# Tuning a minibinder against a PTS sugar transporter subunit

The target was subunit IIA of a PTS sugar transporter from Treponema: MKLRDFIIDNHAYALGIQADTYEDAIKAGVDLLIAAGTAEKRYYQSVLDIKQKHGPYYVIAPGIAMPHARPEDGAIDTGFALVTLTHPVAFGHPDNDPVDIILCISAKDKDDLNNNVIIDVMTLLENESIVDKIRAAKTEEDLCKIFDEVDAFGTES

The starting design was a 63-residue minibinder: NESRRERLLRLPENILESFVLSGWVREESLERFRELVDENDDDGDASAEYIRLFREAIRRDIQ

Predicted complex (target, then binder):
Amino acid sequence: MKLRDFIIDNHAYALGIQADTYEDAIKAGVDLLIAAGTAEKRYYQSVLDIKQKHGPYYVIAPGIAMPHARPEDGAIDTGFALVTLTHPVAFGHPDNDPVDIILCISAKDKDDLNNNVIIDVMTLLENESIVDKIRAAKTEEDLCKIFDEVDAFGTES
Amino acid sequence: NESRRERLLRLPENILESFVLSGWVREESLERFRELVDENDDDGDASAEYIRLFREAIRRDIQ
Repeated sequence: MKLRDFIIDNHAYALGIQADTYEDAIKAGVDLLIAAGTAEKRYYQSVLDIKQKHGPYYVIAPGIAMPHARPEDGAIDTGFALVTLTHPVAFGHPDNDPVDIILCISAKDKDDLNNNVIIDVMTLLENESIVDKIRAAKTEEDLCKIFDEVDAFGTES
Repeated sequence: NESRRERLLRLPENILESFVLSGWVREESLERFRELVDENDDDGDASAEYIRLFREAIRRDIQ
């Protein structure tokens, strides 16, 4: 799973952190992508601009947000960053708030979005048992065990 | 309890809608996905099935 390789190889995670606002939580995720070289500094404001225009578009499941924007908005390359919060934060979604998992993503183009981003995100998040383990993860070793379990479930190639 | 269809739709539909709102995916691809899920409501392998349905729905969005 490319999501796993990216997160582990780039240390693109921040587990059990405190964030006061949804802006702070999103910034933590975007900063991990910037450090990994897959997003420009302006990517953070681009996410907030989309939210201002369209509402909390990034909230995709109970407690889970997927902040993202387009290449013209500062996505350089395909990347993934995982942030979990000690206390869930309101993101303004009517049904899926509050949020404690932020899976921040960037994609270089539509081909990568379809073949490498969406599939990996769905594979990771489709199992509530896996999602519960992500909420409880404290170390990189915890993440590796979770990713091993996901790879055993859904990866047949 | 949620219906099997509702569970299968929940995550991939929300992801597609998120990408529609961010300008990555066309609204018609989301509507096509919904139609395909309705047409295939009786399958056994939920994970592989909705990935296949997703790929079919966005076929013309791919470069």

The site included a largely nonpolar stretch of the target (Leu113, Ile118, Ile119, Met122 and Leu125), with Asn114, Asn115 and Glu126 nearby. Loops carrying the target's Tyr57, Ile60 and His68 through Arg70 supplied further surface. The binder met this site with helix 1, the loop after it and helix 3.

Every structure and every effect on binding described here was computed, not observed in an experiment. Each step mutated the running best and was compared with it.

## Step 1: L21R

With L21R, predicted binding was unchanged. Leu21, in helix 1 of the binder, had rested against the target's His54 and Tyr57 and made a backbone hydrogen bond to His54. Arginine kept both neighbors, probably through its aliphatic stem, but lost the hydrogen bond. The binder's Ile62 also left the target's Asn114. The starting design remained the running best.

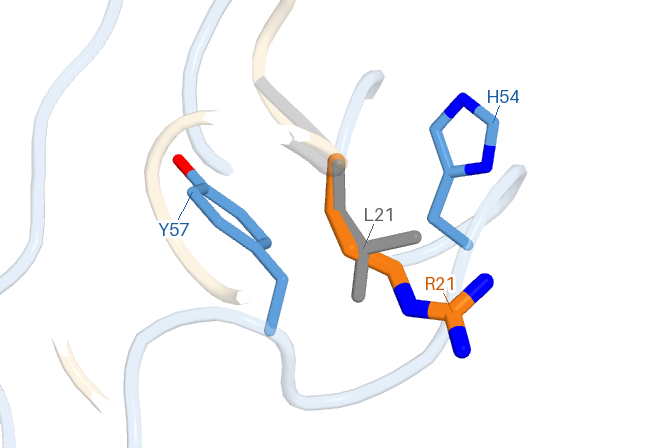
L21R beside the target's His54 and Tyr57, with the old side chain gray, the new one orange and target residues blue. These views use one predicted model apiece and draw its polar contacts as dashes; the description keeps to bonds found in a majority of the models.

## Step 2: W24E + Y50L

W24E + Y50L was predicted to be severely harmful, leaving no reliable model of the complex. The binder's loop residue Trp24 had nestled among the target's Arg70, Pro71, Ala107, Asp109, Lys110 and Leu113, and hydrogen-bonded to the backbone of Ala69. Tyr50, in helix 3, had no lasting target contact. Replacing a broad indole ring with a smaller, charged group was the likelier cause, though this pair alone could not establish that. Both mutations were discarded.

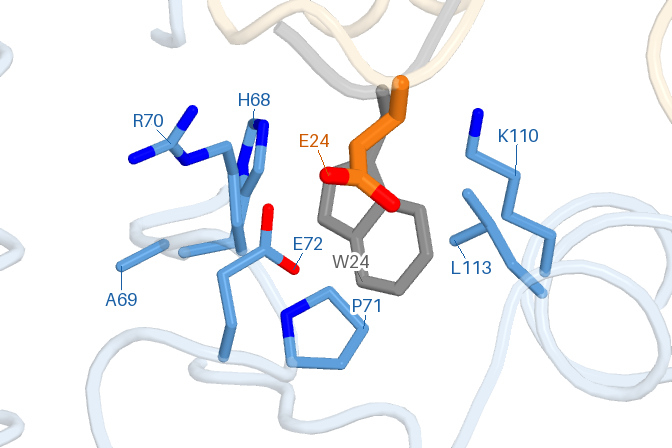
W24E among target residues including Ala69, Arg70, Pro71, Lys110 and Leu113.

## Step 3: L21F

L21F was predicted to be neutral and was not kept. Phenylalanine lay against the target's His54 and Tyr57, as leucine had, but without the backbone hydrogen bond. Aromatic rings can stack, yet a ring brought no evident advantage here.

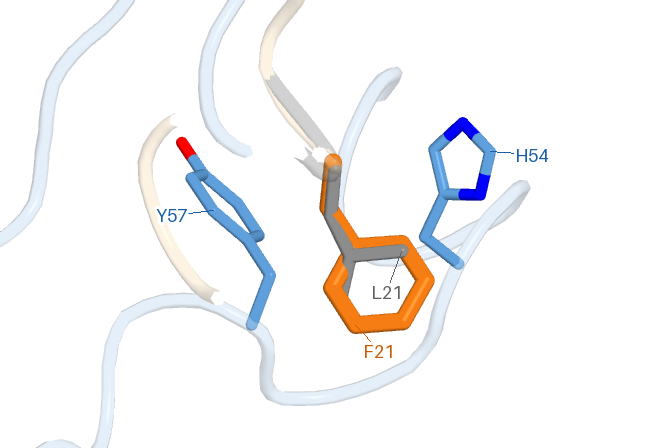
L21F next to the target's His54 and Tyr57.

## Step 4: F54I + I62V

The F54I + I62V variant ranked about level with the running best and was set aside. Both mutations shrank nonpolar side chains in helix 3. Ile54 retained phenylalanine's contact with the target's Ile118, whereas Val62 no longer reached Asn114. Hydrogen bonds from the binder's Leu21 and Arg55 to the target's His54 and Asn115 also disappeared, suggesting that neither was essential.

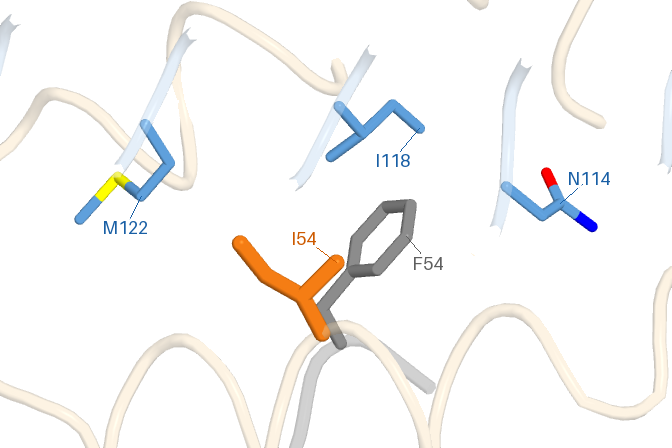
F54I with the target's Asn114, Ile118 and Met122.

## Step 5: S22D + R55Q

S22D + R55Q sharply reduced predicted binding and was rejected. Ser22, in helix 1, had fitted against the target's Tyr57 and His68, hydrogen-bonding to the histidine. Aspartate bonded to both and also touched Arg70. Nearby, however, the binder's Ser18 lost its hydrogen bond to the Tyr57 backbone, and Leu21 lost contact with the target's His54. In helix 3, Gln55 stayed against the target's Ile119 but lacked arginine's bond to Asn115.

A carboxylate is costly to strip of water and may have disturbed a snug fit, although the effects of the two mutations could not be separated.

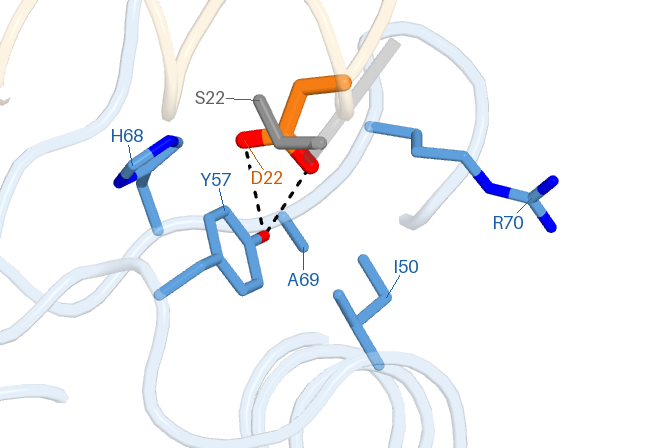
S22D near the target's Tyr57, His68, Ala69 and Arg70.

## Step 6: S22P + I58F

The combination S22P + I58F ranked far worse, with no dependable binding arrangement, and was dropped. Proline lacks both the hydroxyl that serine had offered the target's His68 and the backbone NH that a helix normally uses. In helix 3, phenylalanine added bulk where Ile58 had met the target's Asn114. Either mutation could have been responsible.

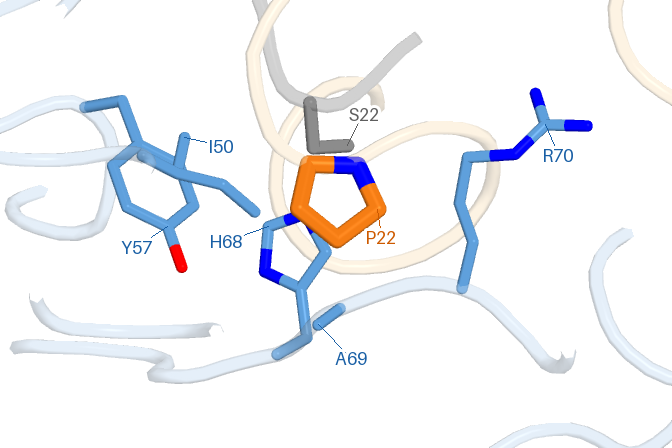
S22P, laid onto the earlier design's pose, with the target's Tyr57, His68 and Arg70.

## Step 7: S47A + I58V

S47A + I58V was predicted to be harmless, but offered no gain and was not adopted. In helix 3, Ala47 exchanged serine's hydrogen bond to the target's Glu126 for simple contact. The shorter Val58 still reached the target's Asn114, so both trimmed side chains kept their partners.

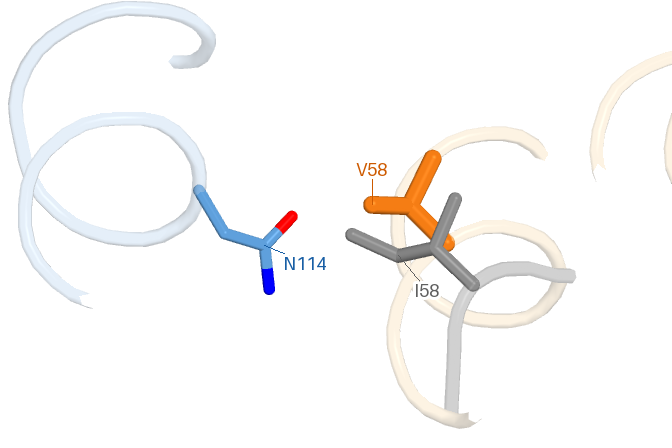
I58V beside the target's Asn114.

## Step 8: I51T

I51T left predicted binding essentially unchanged. Ile51, in helix 3, had leaned on the target's Ile119 and Met122, which the smaller, more polar threonine only grazed. This nonpolar contact apparently contributed little. The running best kept isoleucine.

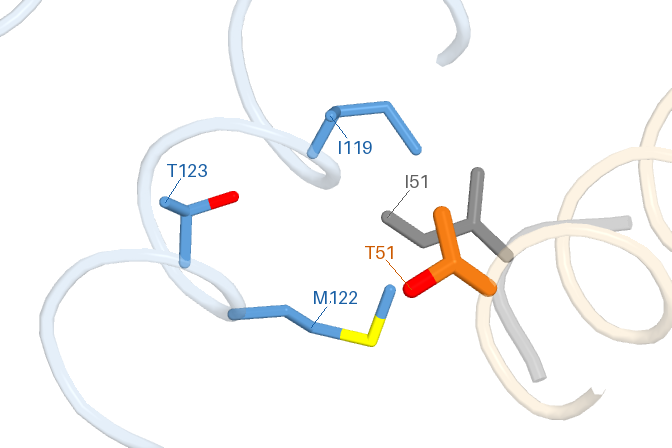
I51T facing the target's Ile119, Met122 and Thr123.

## Step 9: E49P + Y50L

For E49P + Y50L, the predicted effect was neutral. Neither helix 3 position held a consistent target contact before or after. Proline often disrupts helices, but may have been tolerated because it sat near the start of this one. Neither mutation was retained.

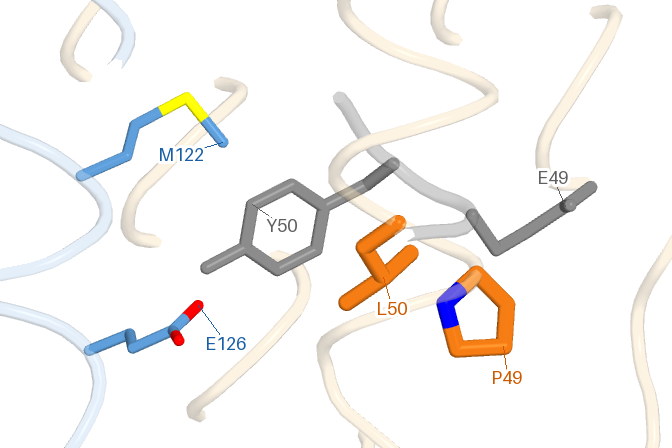
E49P + Y50L with the target's Met122 and Glu126.

## Step 10: I51V

I51V ranked no better or worse and was passed over. One carbon shorter than isoleucine, valine kept contact with the target's Met122 and gave up Ile119. Like threonine, it suggested that the binder did not need a full-sized side chain here.

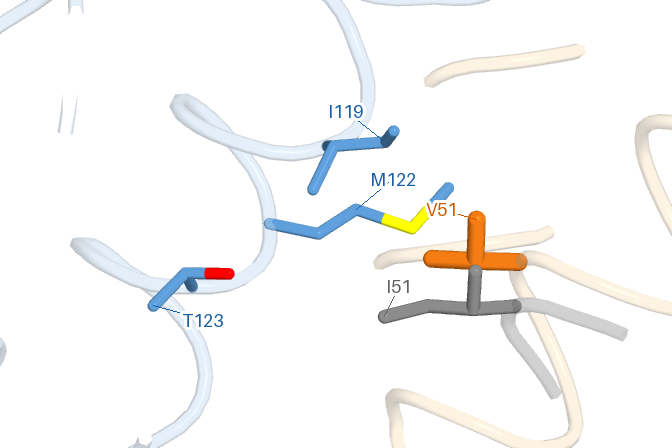
I51V opposite the target's Ile119, Met122 and Thr123.

## Step 11: Y50L

On its own, Y50L was predicted to be neutral, and the starting design stayed in place. Neither tyrosine nor leucine engaged the target steadily, and a new salt bridge from the binder's Arg7 to the target's Glu128 brought no net benefit. This result pointed to W24E as the damaging mutation in step 2.

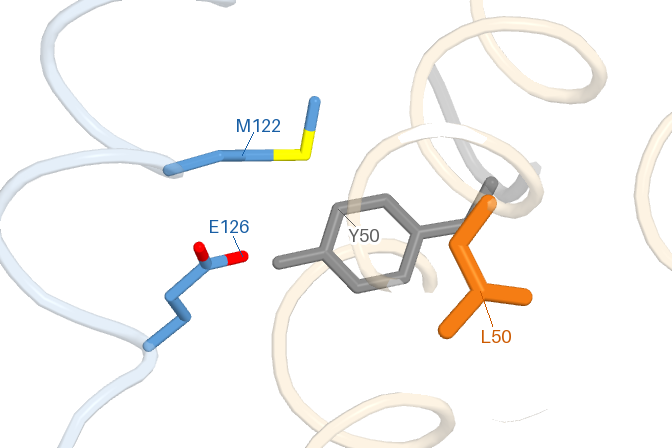
Y50L near the target's Met122 and Glu126.

## Step 12: S47N

Predicted binding was unchanged by S47N, which was not carried forward. Asparagine can donate hydrogen bonds, but here it merely brushed the target's Glu126. Serine's bond to that glutamate again appeared dispensable.

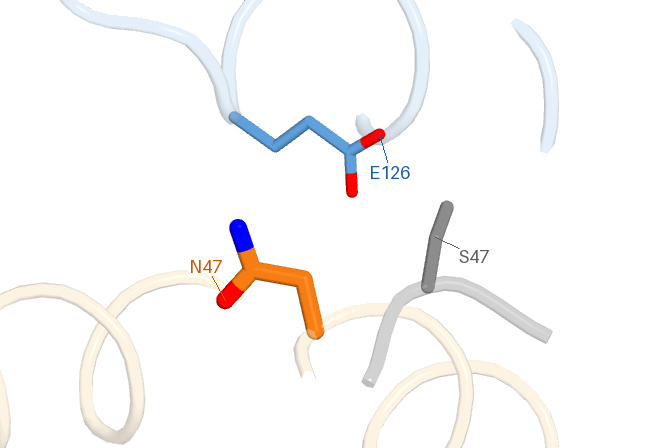
S47N beside the target's Glu126.

## Step 13: F19L

F19L improved predicted binding and became the running best. Phe19, in helix 1, had sat against the target's Met66, His68, Ile105, Leu113 and Ile118. Leucine gave up Met66 and Ile105 but kept the rest, while the binder's Ile15 gained contact with Ile118. A smaller, more flexible nonpolar side chain may have let the helix settle more comfortably into this greasy patch, despite touching less of it.

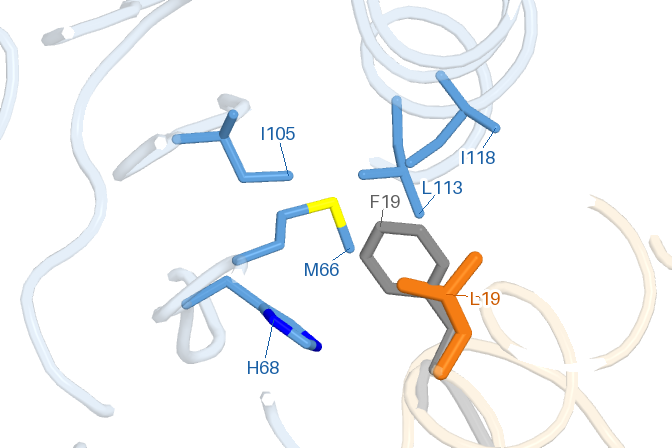
F19L among the target's Met66, His68, Ile105, Leu113 and Ile118.

## Step 14: S47A

S47A was predicted to be beneficial and joined F19L in the running best. By now Ser47 touched the target's Glu126 without hydrogen-bonding to it, and alanine made no persistent target contact. Elsewhere, the binder's Leu8 reached Glu126, and Trp24 settled against the target's Ala69.

Alanine favors helices and may have steadied helix 3, but the contacts did not establish a cause. Its neutral showing in step 7 had come alongside I58V and before F19L.

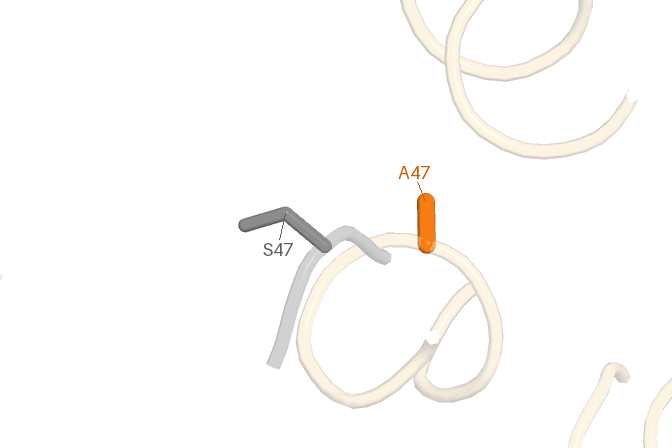
S47A, with the old binder laid onto the new pose and no target residue close enough to be drawn.

## Step 15: F54M

F54M ranked worse, so the running best retained phenylalanine. Both side chains touched the target's Ile118 and Met122, but the surroundings shifted. The binder's Ile15, Trp24 and Tyr50 lost side-chain packing with the target's Ile118, Ala69 and Met122, respectively, while Ala47 gained Glu126 and Ile51 gained Met122. Methionine seemed to fit this particular set of neighbors less well.

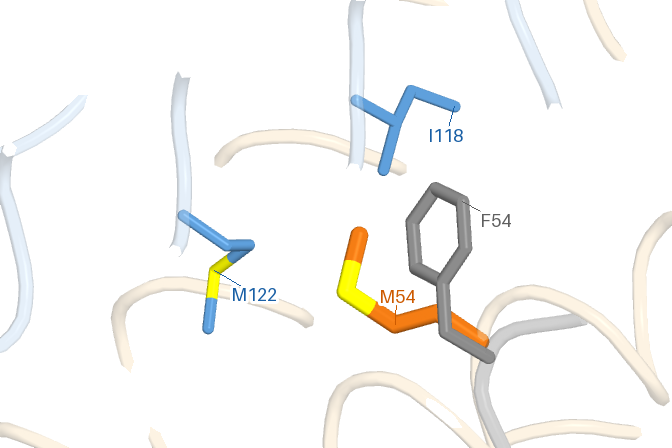
F54M against the target's Ile118 and Met122.

## Step 16: L21K

L21K was predicted to be harmless and was not kept. Lysine preserved leucine's contacts with the target's His54 and Tyr57, including the backbone hydrogen bond, although the binder's Trp24 eased away from the target's Ala69. As with arginine, a hydrocarbon stem apparently sufficed, with the charged tip presumably in water.

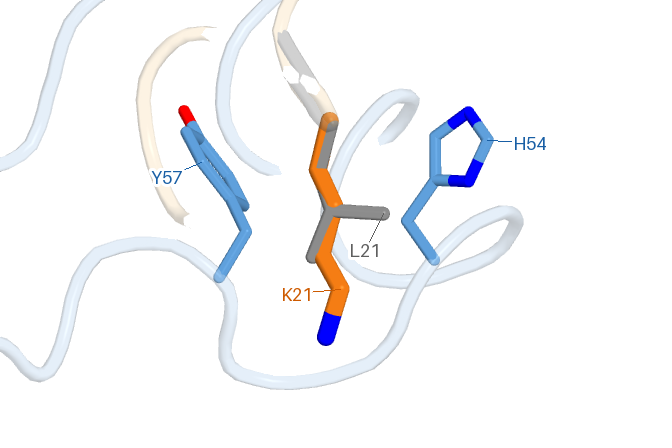
L21K alongside the target's His54 and Tyr57.

## Step 17: Y50L

This time Y50L reduced predicted binding, and it was rejected. In the running best, Tyr50 now lay against the target's Met122 and Glu126 and hydrogen-bonded to the glutamate. Leucine, shorter and without a hydroxyl, kept none of these contacts. The binder's Leu8 also lost Glu126, though Leu11 gained the target's Ile60. A mutation that had been neutral in step 11 probably became costly because tyrosine had since joined the interface.

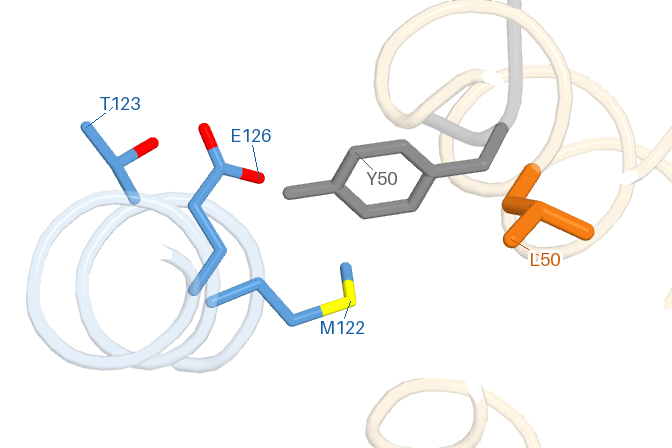
Y50L with the target's Met122, Thr123 and Glu126.

## Step 18: L21V

With L21V the design ranked about the same, and leucine was retained. Valine still touched the target's His54 and Tyr57, without the backbone hydrogen bond. Among smaller shifts, the binder's Phe54 gained the target's Ile119, Trp24 lost its packing against Ala69, and Asp61 lost a backbone hydrogen bond to Lys110. Position 21 had now accepted small, aromatic and positively charged side chains.

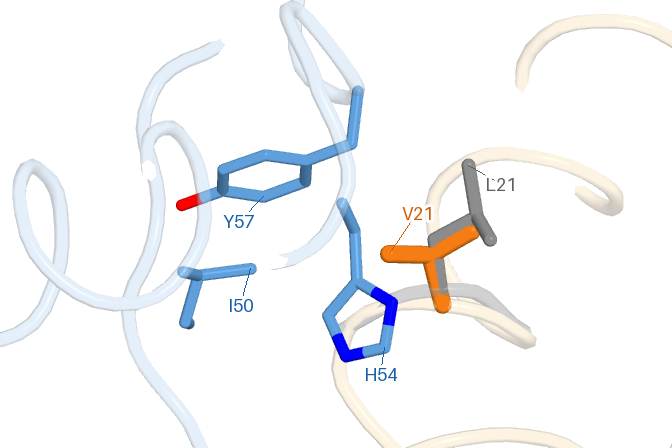
L21V near the target's Ile50, His54 and Tyr57.

## Step 19: P12A + F54M

P12A + F54M was predicted to be helpful, and both mutations entered the running best. In helix 1, Pro12 had by now only skimmed the target's Met122, whereas alanine sat against it. Met54 kept phenylalanine's partners, the target's Ile118 and Met122. The binder's Arg4 gained a salt bridge with the target's Glu126 and a hydrogen bond to its backbone. Against these gains, the binder's Ile15 lost Ile118, Tyr50 lost its Met122 contact and Glu126 hydrogen bond, and Asp45 came close to the like-charged Glu126.

F54M alone had ranked worse on the same background, so P12A made the difference, perhaps by restoring a backbone NH and regularizing helix 1. P12A was never tried alone, leaving open whether methionine helped in its company.

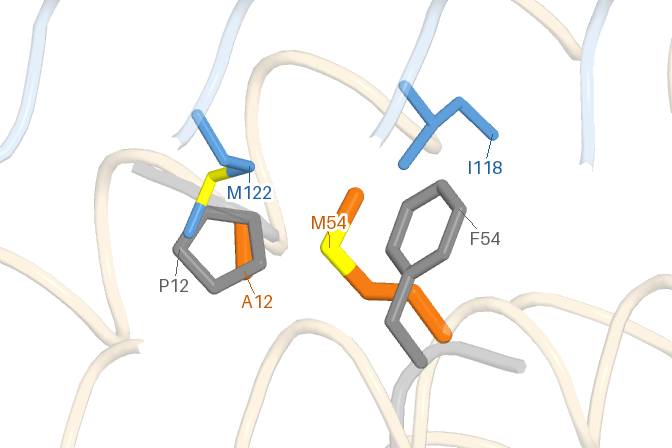
P12A + F54M with the target's Ile118 and Met122.

## The final design

The best design overall combined P12A, F19L, S47A and F54M. It ranked far better than the start, and its interface was predicted with confidence.

Its sequence was: NESRRERLLRLAENILESLVLSGWVREESLERFRELVDENDDDGDAAAEYIRLMREAIRRDIQ

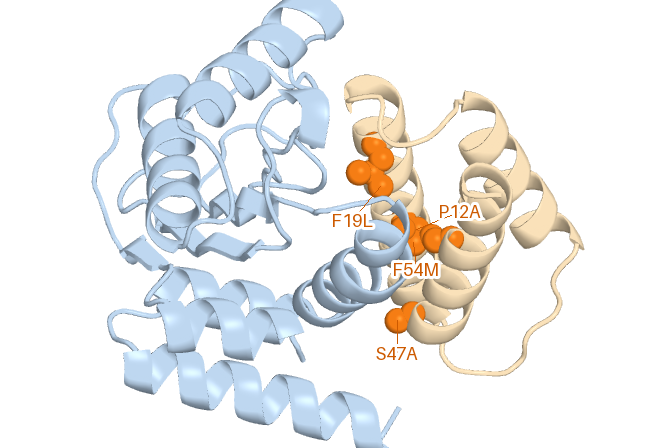
The final complex, with the target pale blue, the binder pale orange and side chains that differ from the start as orange spheres.

## What this target wants from a binder

The predictions favored a well-fitted nonpolar core. The binder's Leu11, Ala12, Ile15, Leu19, Ile51 and Met54 together covered the target's Ile60, Leu113, Ile118, Ile119, Met122 and Leu125. Leucine was preferred to phenylalanine at position 19, and alanine to serine at 47 once Leu19 was present. Methionine at 54 was favored only as part of a pair with Ala12.

Beside this core, the models supported keeping the large aromatic Trp24 against the target's Ala69, Arg70, Pro71 and Lys110, and the small, hydrogen-bonding Ser22 at His68. The binder's Asn14 and Ser18 bonded to the target's loop backbone. At the rim, its Arg4, Arg7 and Asp61 paired with the target's Glu126, Glu128 and Lys110, although none of these polar residues was tested by mutating it alone.

Binder positions 21 and 51 were permissive, and valine was tolerated at 58 and 62 in paired mutations. The predictions argued against glutamate at 24 and, less directly, against aspartate or proline at 22, whose accompanying mutations R55Q and I58F remained suspect too. They also disfavored removing Tyr50 while it engaged the target, a sign that a position's tolerance needs rechecking whenever the interface around it shifts.